Engineer: A tyrosine stands out midway along a helix of our target, the regulatory protein RecX from Nitrospinaceae. Its sequence, possibly a single domain, is: MWIWGMRVNPLNPKAKNPPRPRPPDRPAMPPEEEVQQARSLAYRYLSYRDRSERETADHLRKKGLDEVVVQETLRYLKEANYLDDRRFAEHWARTRAENKQFGKYRLRQELVGKGLTQDLIDETLDALFDTVREIDLARACVEKKLRSMQDLDPDKKKRRLTGLLQRKGFSSHIIYQVLD

The starting 72-residue minibinder is: PELTEEERKERRRAARLPLALASFARRLPLAVLAGLEDGLLNGLSPEQTAAAVIENLEKVVERFEEEEAEAD

Structure prediction before any mutation:
């Protein structure tokens, strides 16, 4: 099950006589320079905003880092508390709900896209909506949108608001309650 | 009683501020670490490394200000 990077190869890190670099199509043991590069990339990526573990892994992979180096870097970042999917989920869900007036279904979709587990997503959304009423988010969304709507008849306004609330991830029950 | 738009904005701002500050505070050490690692990787002098760190910190502050403006 273990690959060479997961067991920390003693022949590579800080060796006085490191192995010669291999051709690019098959990376050798991760050099200290590649580990340092991965950490620098990760620190910068995380300094822009909080990220999920999966987002960070994908970012490092797109930079062409060896999978062993990616996994070692993720382990280090989690140990140092620079990565925390629970913290990320809580902050992401609340920020998106308050700033974009997203409903429960849209928030769930976004968190799934960030690679979070179903159990953590359920916990996160339950906690959020214990403190914020989802219908209040939908009402705020409508009030915000109404200020930019001009010269529309009532049926056209209702149709546009229904579509907006559907895209924002509100249930049909909430949509009808807000627009009735 | 019905709240005005400005009153609703202030309530949203007050509710989100502690989380925004916690997020900002967590990102400052990362900006420092990114600059230090870049200095080591590129063989920068201590003065050049400090300048890179300061530049990274300035970007985090700018990003935070943009996030607060976007939330309004």
């Amino acid at each position: 099950m273990w690959i060479w990077g997961m067991r920390v190869n003693p022949l590579n890190p800080k060796a006085k006589n490191p192995p010669r670099p291999r051709p690019p199509d098959r990376p050798a043991m991760p050099p200290e320079e590649e580990v340092q590069q991965a950490r620098s990339l990760a620190y910068r990526y995380l300094s822009y905003r909080d990220r999920s573990e999966r987002e960070t892994a994908d970012h490092l992979r797109k930079k062409g880092l060896d999978e062993v180096v990616v996994q070692e870097t993720l382990r280090y970042l989690k140990e140092a508390n620079y990565l925390d999917d629970r913290r990320f989920a809580e902050h992401w869900a609340r920020t998106r709900a308050e700033n974009k007036q997203f409903g429960k279904y849209r928030l769930r979709q976004e968190l799934v896209g960030k690679g979070l587990t179903q159990d953590l997503i359920d916990e996160t959304l339950d906690a959020l909506f214990d403190t914020v009423r989802e219908i209040d988010l939908a009402r705020a969304c409508v009030e915000k949108k109404l200020r930019s709507m001009q010269d529309l008849d009532p049926d056209k306004k209702k149709r546009r608001l229904t579509g907006l609330l559907q895209r924002k991830g509100f249930s049909s029950h909430i949509i009808y309650q807000v627009l009735d | 009683p019905e709240l005005t738009e400005e009153e609703r904005k202030e309530r949203r701002r007050a509710a989100r501020l502690p989380l925004a500050l916690a997020s900002f505070a967590r990102r400052l050490p990362l900006a420092v670490l990114a600059g230090l690692e870049d200095g080591l990787l590129n063989g920068l002098s201590p003065e050049q490394t400090a300048a890179a760190v300061i530049e990274n910190l300035e970007k985090v502050v700018e990003r935070f200000e943009e996030e607060e403006a976007e939330a309004d």

Analyst: That is the target's Tyr43, facing the binder's first helix. All structures and binding effects here are computed estimates awaiting experimental confirmation. Substitutions are in the binder, and the partners they contact are in the target. Each round is compared with the reference, the best design so far.

Engineer: What about p.Ala31Leu with p.Ala34Pro? Ala31 grazes Ser47, and Ala34 rests against Tyr43 and Arg44.

Analyst: Predicted binding is greatly reduced, with no reliable placement of the binder. Proline may disrupt the helix, though leucine could contribute.

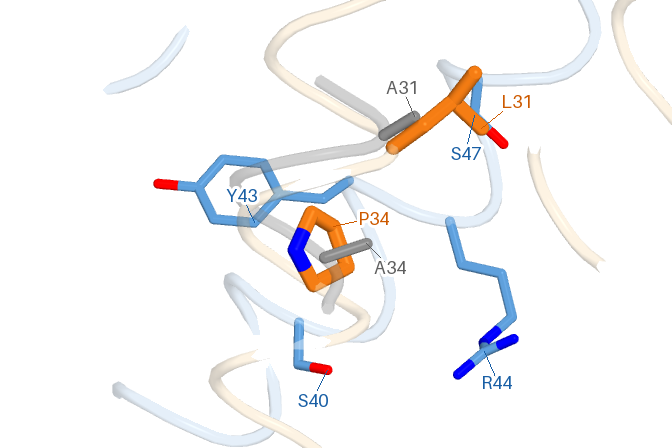
p.Ala34Pro and p.Ala31Leu near Tyr43, Arg44 and Ser47, with old side chains gray, new ones orange and target residues blue. Each close-up shows one of several predicted models, with close polar atoms joined by dashes; the discussion ignores those that don't recur across predictions.

Engineer: Next are p.Leu30Ala and p.Leu33Val. Both leucines touch Tyr43 and Tyr82, and Leu30 also reaches Leu46 and Ser47.

Analyst: The pair is expected to reduce affinity. The binder shifts, Ala30 loses Tyr43, and Val33 loses Tyr82. Smaller side chains probably underfill this hydrophobic patch.

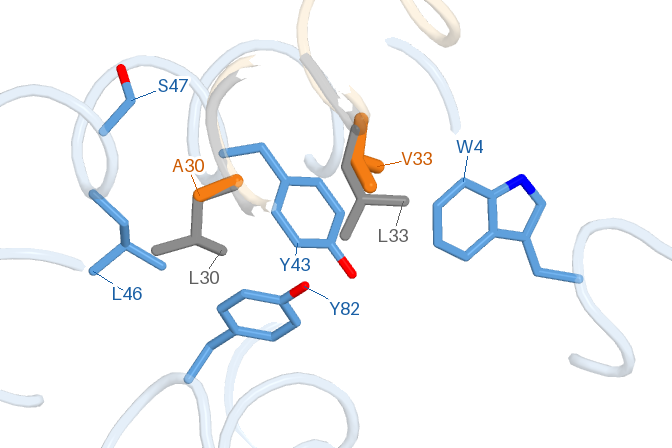
p.Leu30Ala and p.Leu33Val beside Tyr43, Leu46 and Tyr82.

Engineer: And p.Arg26Glu? Arg26 lies against Arg87 despite their like charges.

Analyst: Predicted binding is reduced. Glu26 hardly reaches Arg87, and the binder's Asn56 loses its hydrogen bond to Arg44. Arginine's packing may outweigh the repulsion.

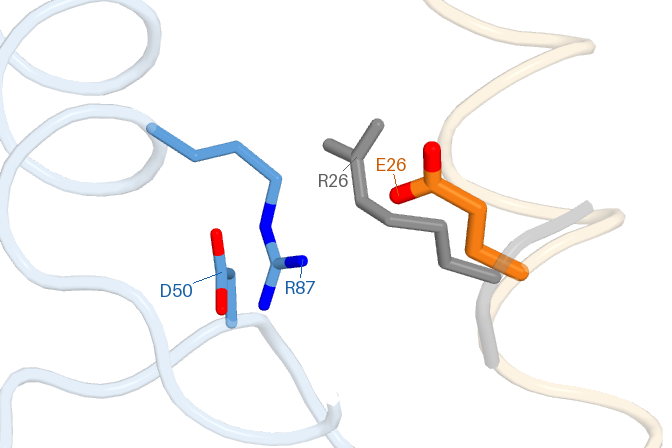
p.Arg26Glu with Asp50 and Arg87.

Engineer: Take p.Leu19Asn, p.Leu33Gly and p.Asp38Gln. Leu19 brushes Arg94, Leu33 meets both tyrosines, and Asp38 hydrogen-bonds to Ser40 and pairs with Arg44.

Analyst: Together they are expected to reduce affinity. All three replacements make only glancing contact. Lost packing and the lost salt bridge are both plausible causes.

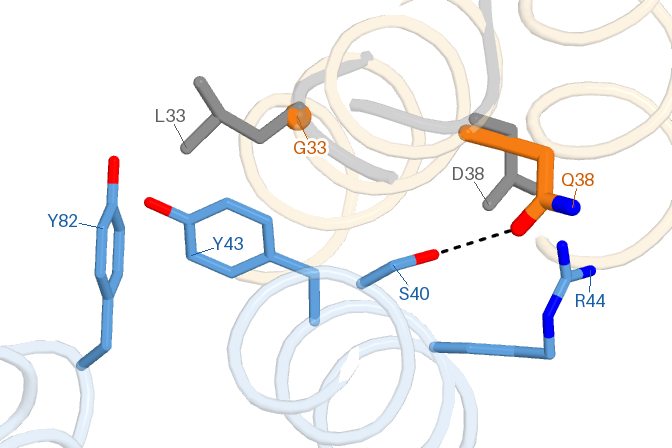
p.Asp38Gln and p.Leu33Gly near Ser40, Tyr43, Arg44 and Tyr82.

Engineer: How about p.Arg26Gly and p.Ala34His, where the originals touch Arg87 and the Tyr43–Arg44 pair, respectively?

Analyst: Predicted binding is reduced. Gly26 has no stable partner, His34 keeps only Arg44, and the binder's Asp38 loses its salt bridge. Either substitution could be responsible.

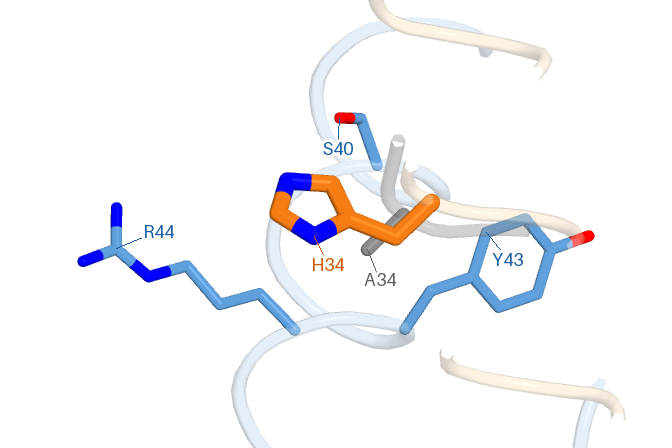
p.Ala34His beside Ser40, Tyr43 and Arg44.

Engineer: Consider p.Ala31Gln, p.Leu41Pro and p.Val60Asn. Ala31 skims Ser47, Leu41 contacts Gln36 and Gln37, and Val60 leans on Ser47.

Analyst: This set is expected to reduce affinity sharply. No dependable binding mode emerges. A helical proline is again a suspect, but is not isolated.

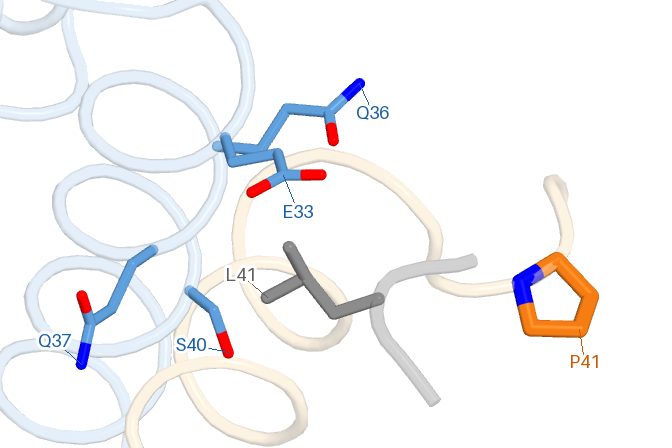
p.Leu41Pro near Gln36 and Gln37, with the variant overlaid on the earlier design's pose.

Engineer: What of p.Arg16Val, p.Arg27Lys and p.Leu33Val? Arg16 grazes Asn99, and Leu33 spans the tyrosines. Arg27 contacts Ser47 and Arg49 and hydrogen-bonds to Tyr48's backbone.

Analyst: Predicted binding is reduced. Val16 finds Thr95 and Glu98, but Lys27 lacks the backbone bond and Val33 misses Tyr82, losses that may outweigh the gain.

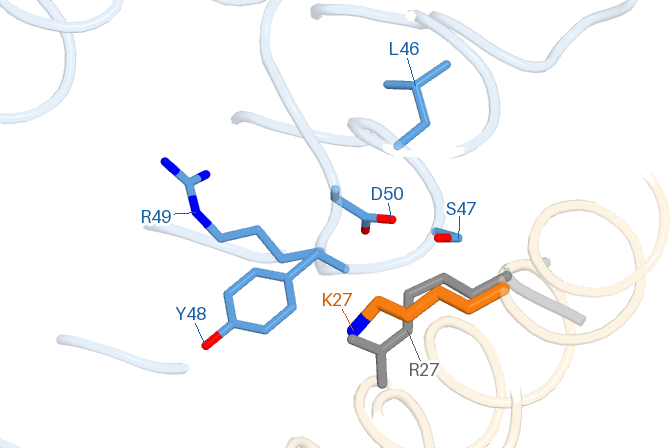
p.Arg27Lys with Ser47, Tyr48 and Arg49.

Engineer: Now p.Glu5Phe with p.Leu33Val. Glu5 forms a salt bridge with Arg147, and Leu33 contacts Tyr43 and Tyr82.

Analyst: These are expected to reduce affinity. Phe5 trades the salt bridge for packing on Glu143 and Arg147. Val33 touches Trp4 and Tyr43 but again misses Tyr82, suggesting valine is too short.

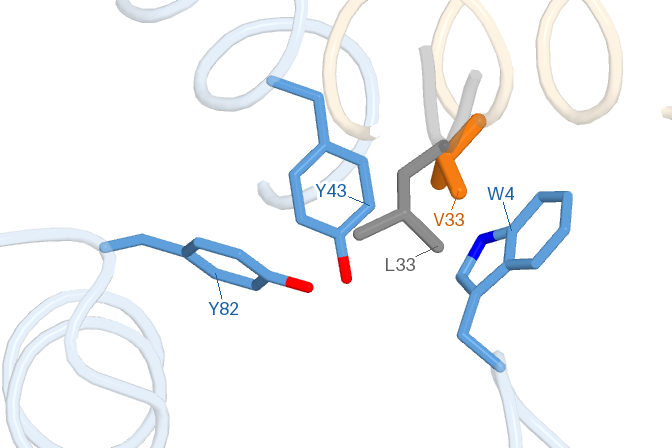
p.Leu33Val among Trp4, Tyr43 and Tyr82.

Engineer: And p.Arg12Tyr with p.Arg27Ile? Arg12 has no lasting contact, while Arg27 bonds to Tyr48's backbone.

Analyst: Predicted binding is greatly reduced, and the binder's placement is uncertain. Isoleucine's side chain cannot donate that hydrogen bond, which may matter.

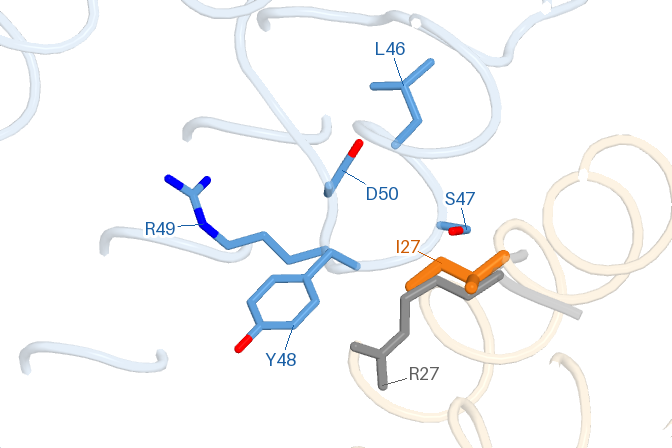
p.Arg27Ile near Ser47, Tyr48 and Arg49.

Engineer: What about p.Arg26Tyr and p.Ala34Gln? Arg26 adjoins Arg87, and Ala34 adjoins Tyr43 and Arg44.

Analyst: They are expected to reduce affinity substantially. Without a trustworthy modelled complex, contacts cannot explain why.

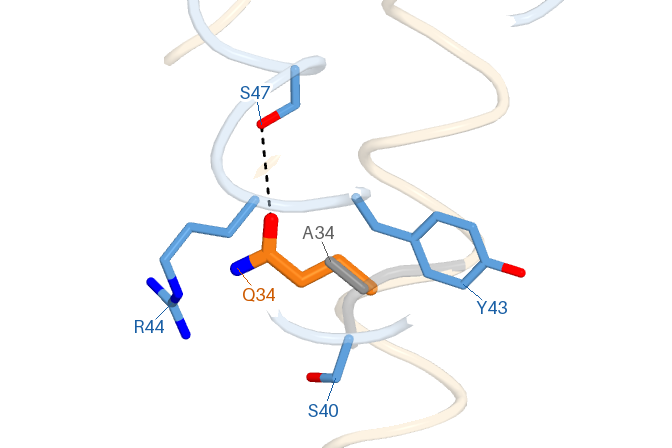
p.Ala34Gln near Ser40, Tyr43 and Arg44.

Engineer: Then p.Glu37Asn, where the glutamate rests on Ser40 and Tyr43?

Analyst: Predicted binding is improved, making this the reference. Asn37 touches Ser40 and hydrogen-bonds to Gln36, including its backbone. The short amide can both donate and accept hydrogen bonds, which probably suits these polar neighbours.

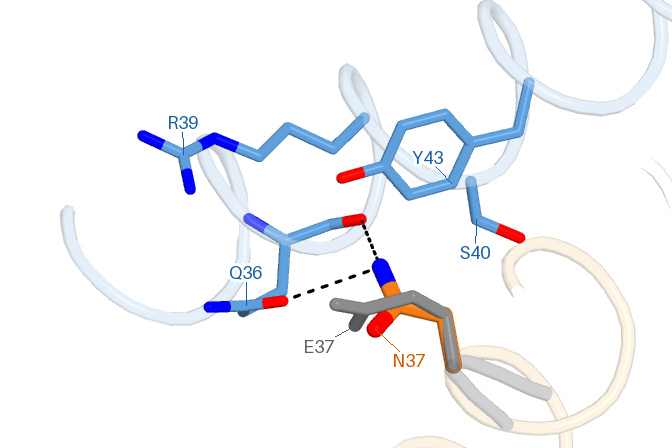
p.Glu37Asn with Gln36, Ser40 and Tyr43.

Engineer: Take p.Arg8Glu, p.Leu30Phe and p.Arg63Ala. Arg8 pairs with Asp136 near Arg133 and Arg139, Leu30 occupies the tyrosine patch, and Arg63 lies on Tyr48.

Analyst: The combination is expected to reduce affinity. Glu8 loses contact, and Ala63 scarcely reaches Tyr48. Phe30 keeps its partners but may crowd the binder's Leu33, which loses Tyr82.

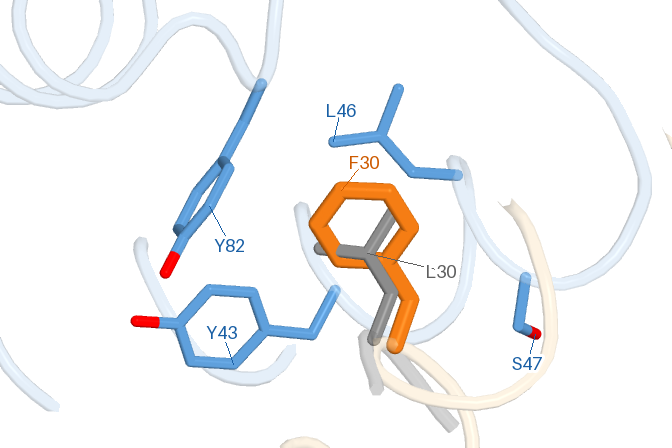
p.Leu30Phe among Tyr43, Leu46, Ser47 and Tyr82.

Engineer: How about p.Ala34Trp and p.Leu44Asp? Ala34 meets Tyr43 and Arg44, while the binder's Leu44, in a loop, has no steady partner.

Analyst: This pair is expected to enhance affinity and becomes the reference. Trp34 keeps both partners, and Asp44 has none. Broader nonpolar packing may offset the loss of the binder's Asp38 salt bridge, though tryptophan is not tested alone.

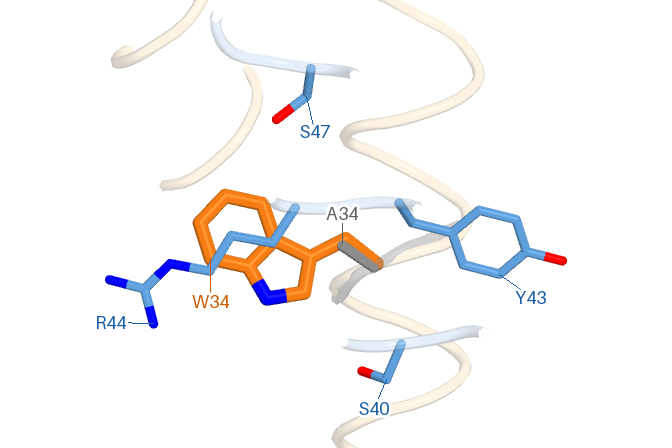
p.Ala34Trp beside Tyr43 and Arg44.

Engineer: Next come p.Leu30Ile, p.Trp34Leu and p.Ala52Asp. Leu30 sits in the tyrosine patch, Trp34 covers Tyr43 and Arg44, and Ala52 lacks stable contact.

Analyst: Predicted binding is improved, so all three join the reference. Ile30 keeps its partners, Leu34 adds Ser40, and Asp52 stays unengaged. The binder shifts, bringing its Ala15, Arg16 and Leu19 against Arg94, Thr95 and His91. A better overall fit is plausible, but no substitution earns individual credit.

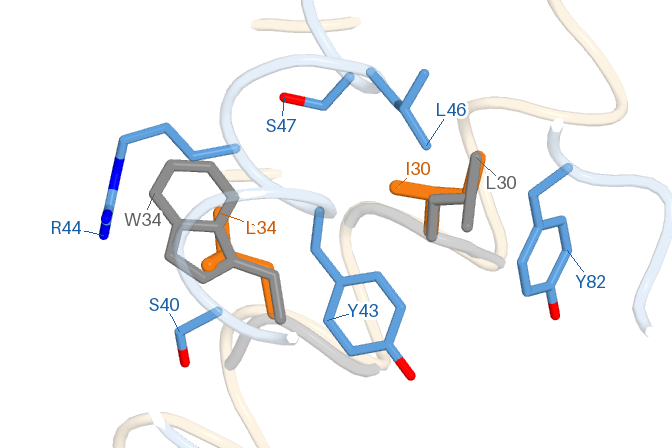
p.Leu30Ile and p.Trp34Leu with Ser40, Tyr43, Arg44 and Tyr82.

Engineer: And p.Pro46Tyr? This proline in the binder's second helix makes no steady contact.

Analyst: It is expected to reduce affinity. Tyr46 finds no partner either, and the binder's Arg27 loses packing against Tyr48. Local contacts don't explain the result.

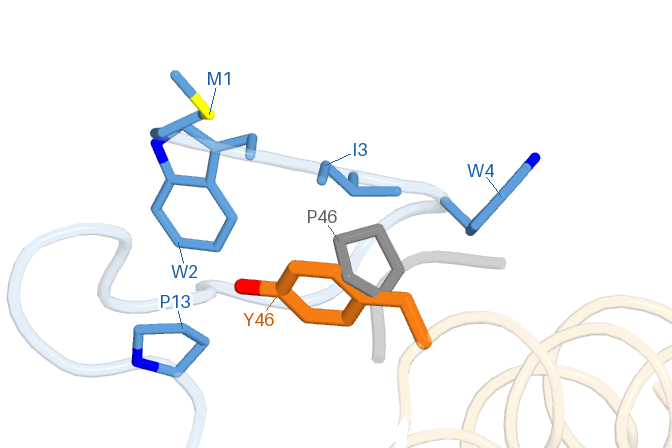
p.Pro46Tyr with the target's Trp2, Ile3 and Trp4.

Engineer: Consider p.Leu34His and p.Asn37His. Leu34 touches Ser40, Tyr43 and Arg44, while Asn37 now hydrogen-bonds to Gln36 and Ser40 and touches Tyr43.

Analyst: Predicted binding is reduced. His34 loses Ser40, and His37 bonds to Gln36 but only packs against Ser40. The binder's Asp38 salt bridge, present again in the reference, disappears. Histidine may fit these polar contacts less well.

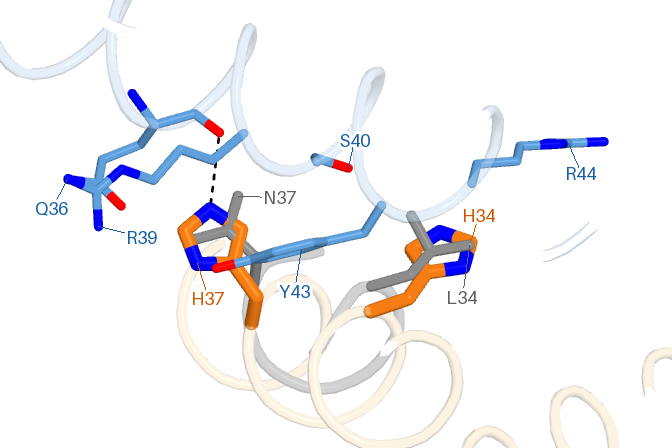
p.Asn37His and p.Leu34His near Gln36, Ser40, Tyr43 and Arg44.

Engineer: What of p.Leu19Asn with p.Arg63Glu? Leu19 now rests on Glu90 and His91, and Arg63 on Tyr48.

Analyst: They are expected to reduce affinity greatly. Asn19 hydrogen-bonds to His91 and Thr95, and Glu63 retains Tyr48. However, the binder shifts, its Glu2 losing Arg133 and its Glu5 losing Ala140. The new bonds apparently cannot compensate.

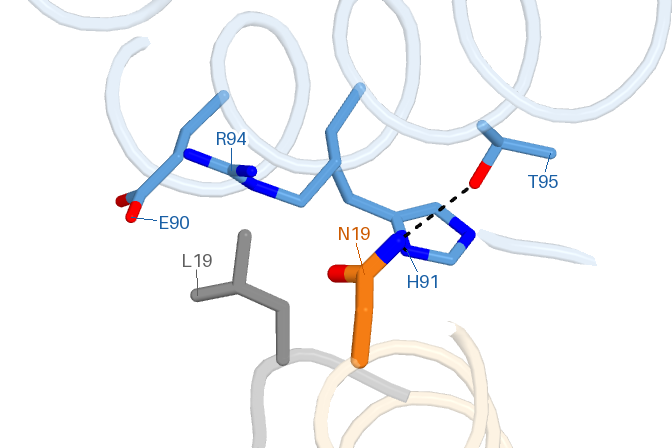
p.Leu19Asn among Glu90, His91, Arg94 and Thr95.

Engineer: And p.Pro46Ala, at that proline without a partner?

Analyst: Predicted binding is essentially unchanged, and the reference stays. Ala46 also makes no steady contact, so proline itself seems dispensable.

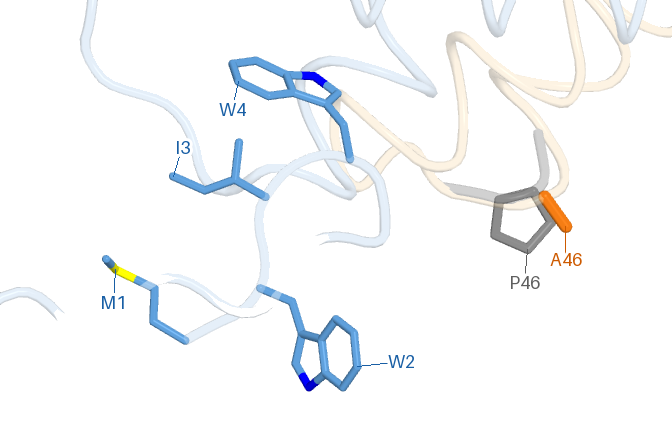
p.Pro46Ala with the target's Trp2, Ile3 and Trp4.

Engineer: Which design is best overall?

Analyst: The one carrying p.Leu30Ile, p.Ala34Leu, p.Glu37Asn, p.Leu44Asp and p.Ala52Asp. Its predicted binding is greatly improved over the start, with a confidently modelled interface: PELTEEERKERRRAARLPLALASFARRLPIAVLLGLNDGLLNGDSPEQTAADVIENLEKVVERFEEEEAEAD

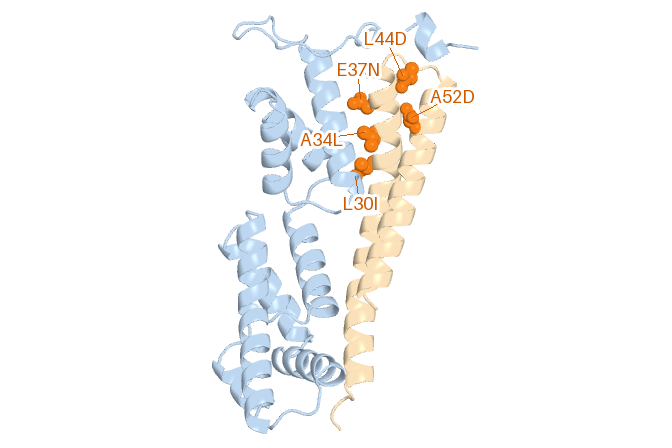
The final complex, with the target pale blue, the binder pale orange and side chains differing from the start as orange spheres.

Engineer: What does this target want from a binder?

Analyst: The predictions favor an unbroken helix with hydrophobic Ile30, Leu33 and Leu34 around the target's Tyr43, the first two also reaching Tyr82. Beside them, they favor a short amide at 37 for Gln36 and Ser40, and aspartate at 38 for Ser40 and Arg44. The binder's Arg26 meets Asp50 and Arg87, its Arg27 bonds to Tyr48's backbone, and its Leu19 covers Glu90 and His91. Farther out, its Glu2, Arg8 and Arg16 pair with Arg133, Asp136 and Glu98.

They disfavor proline at 34 or 41, smaller residues at 33, histidine or glutamine at 34, asparagine at 19, tyrosine at 46, and replacing Arg26 or Arg27. Most of these preferences come from combined substitutions, so they remain inferences.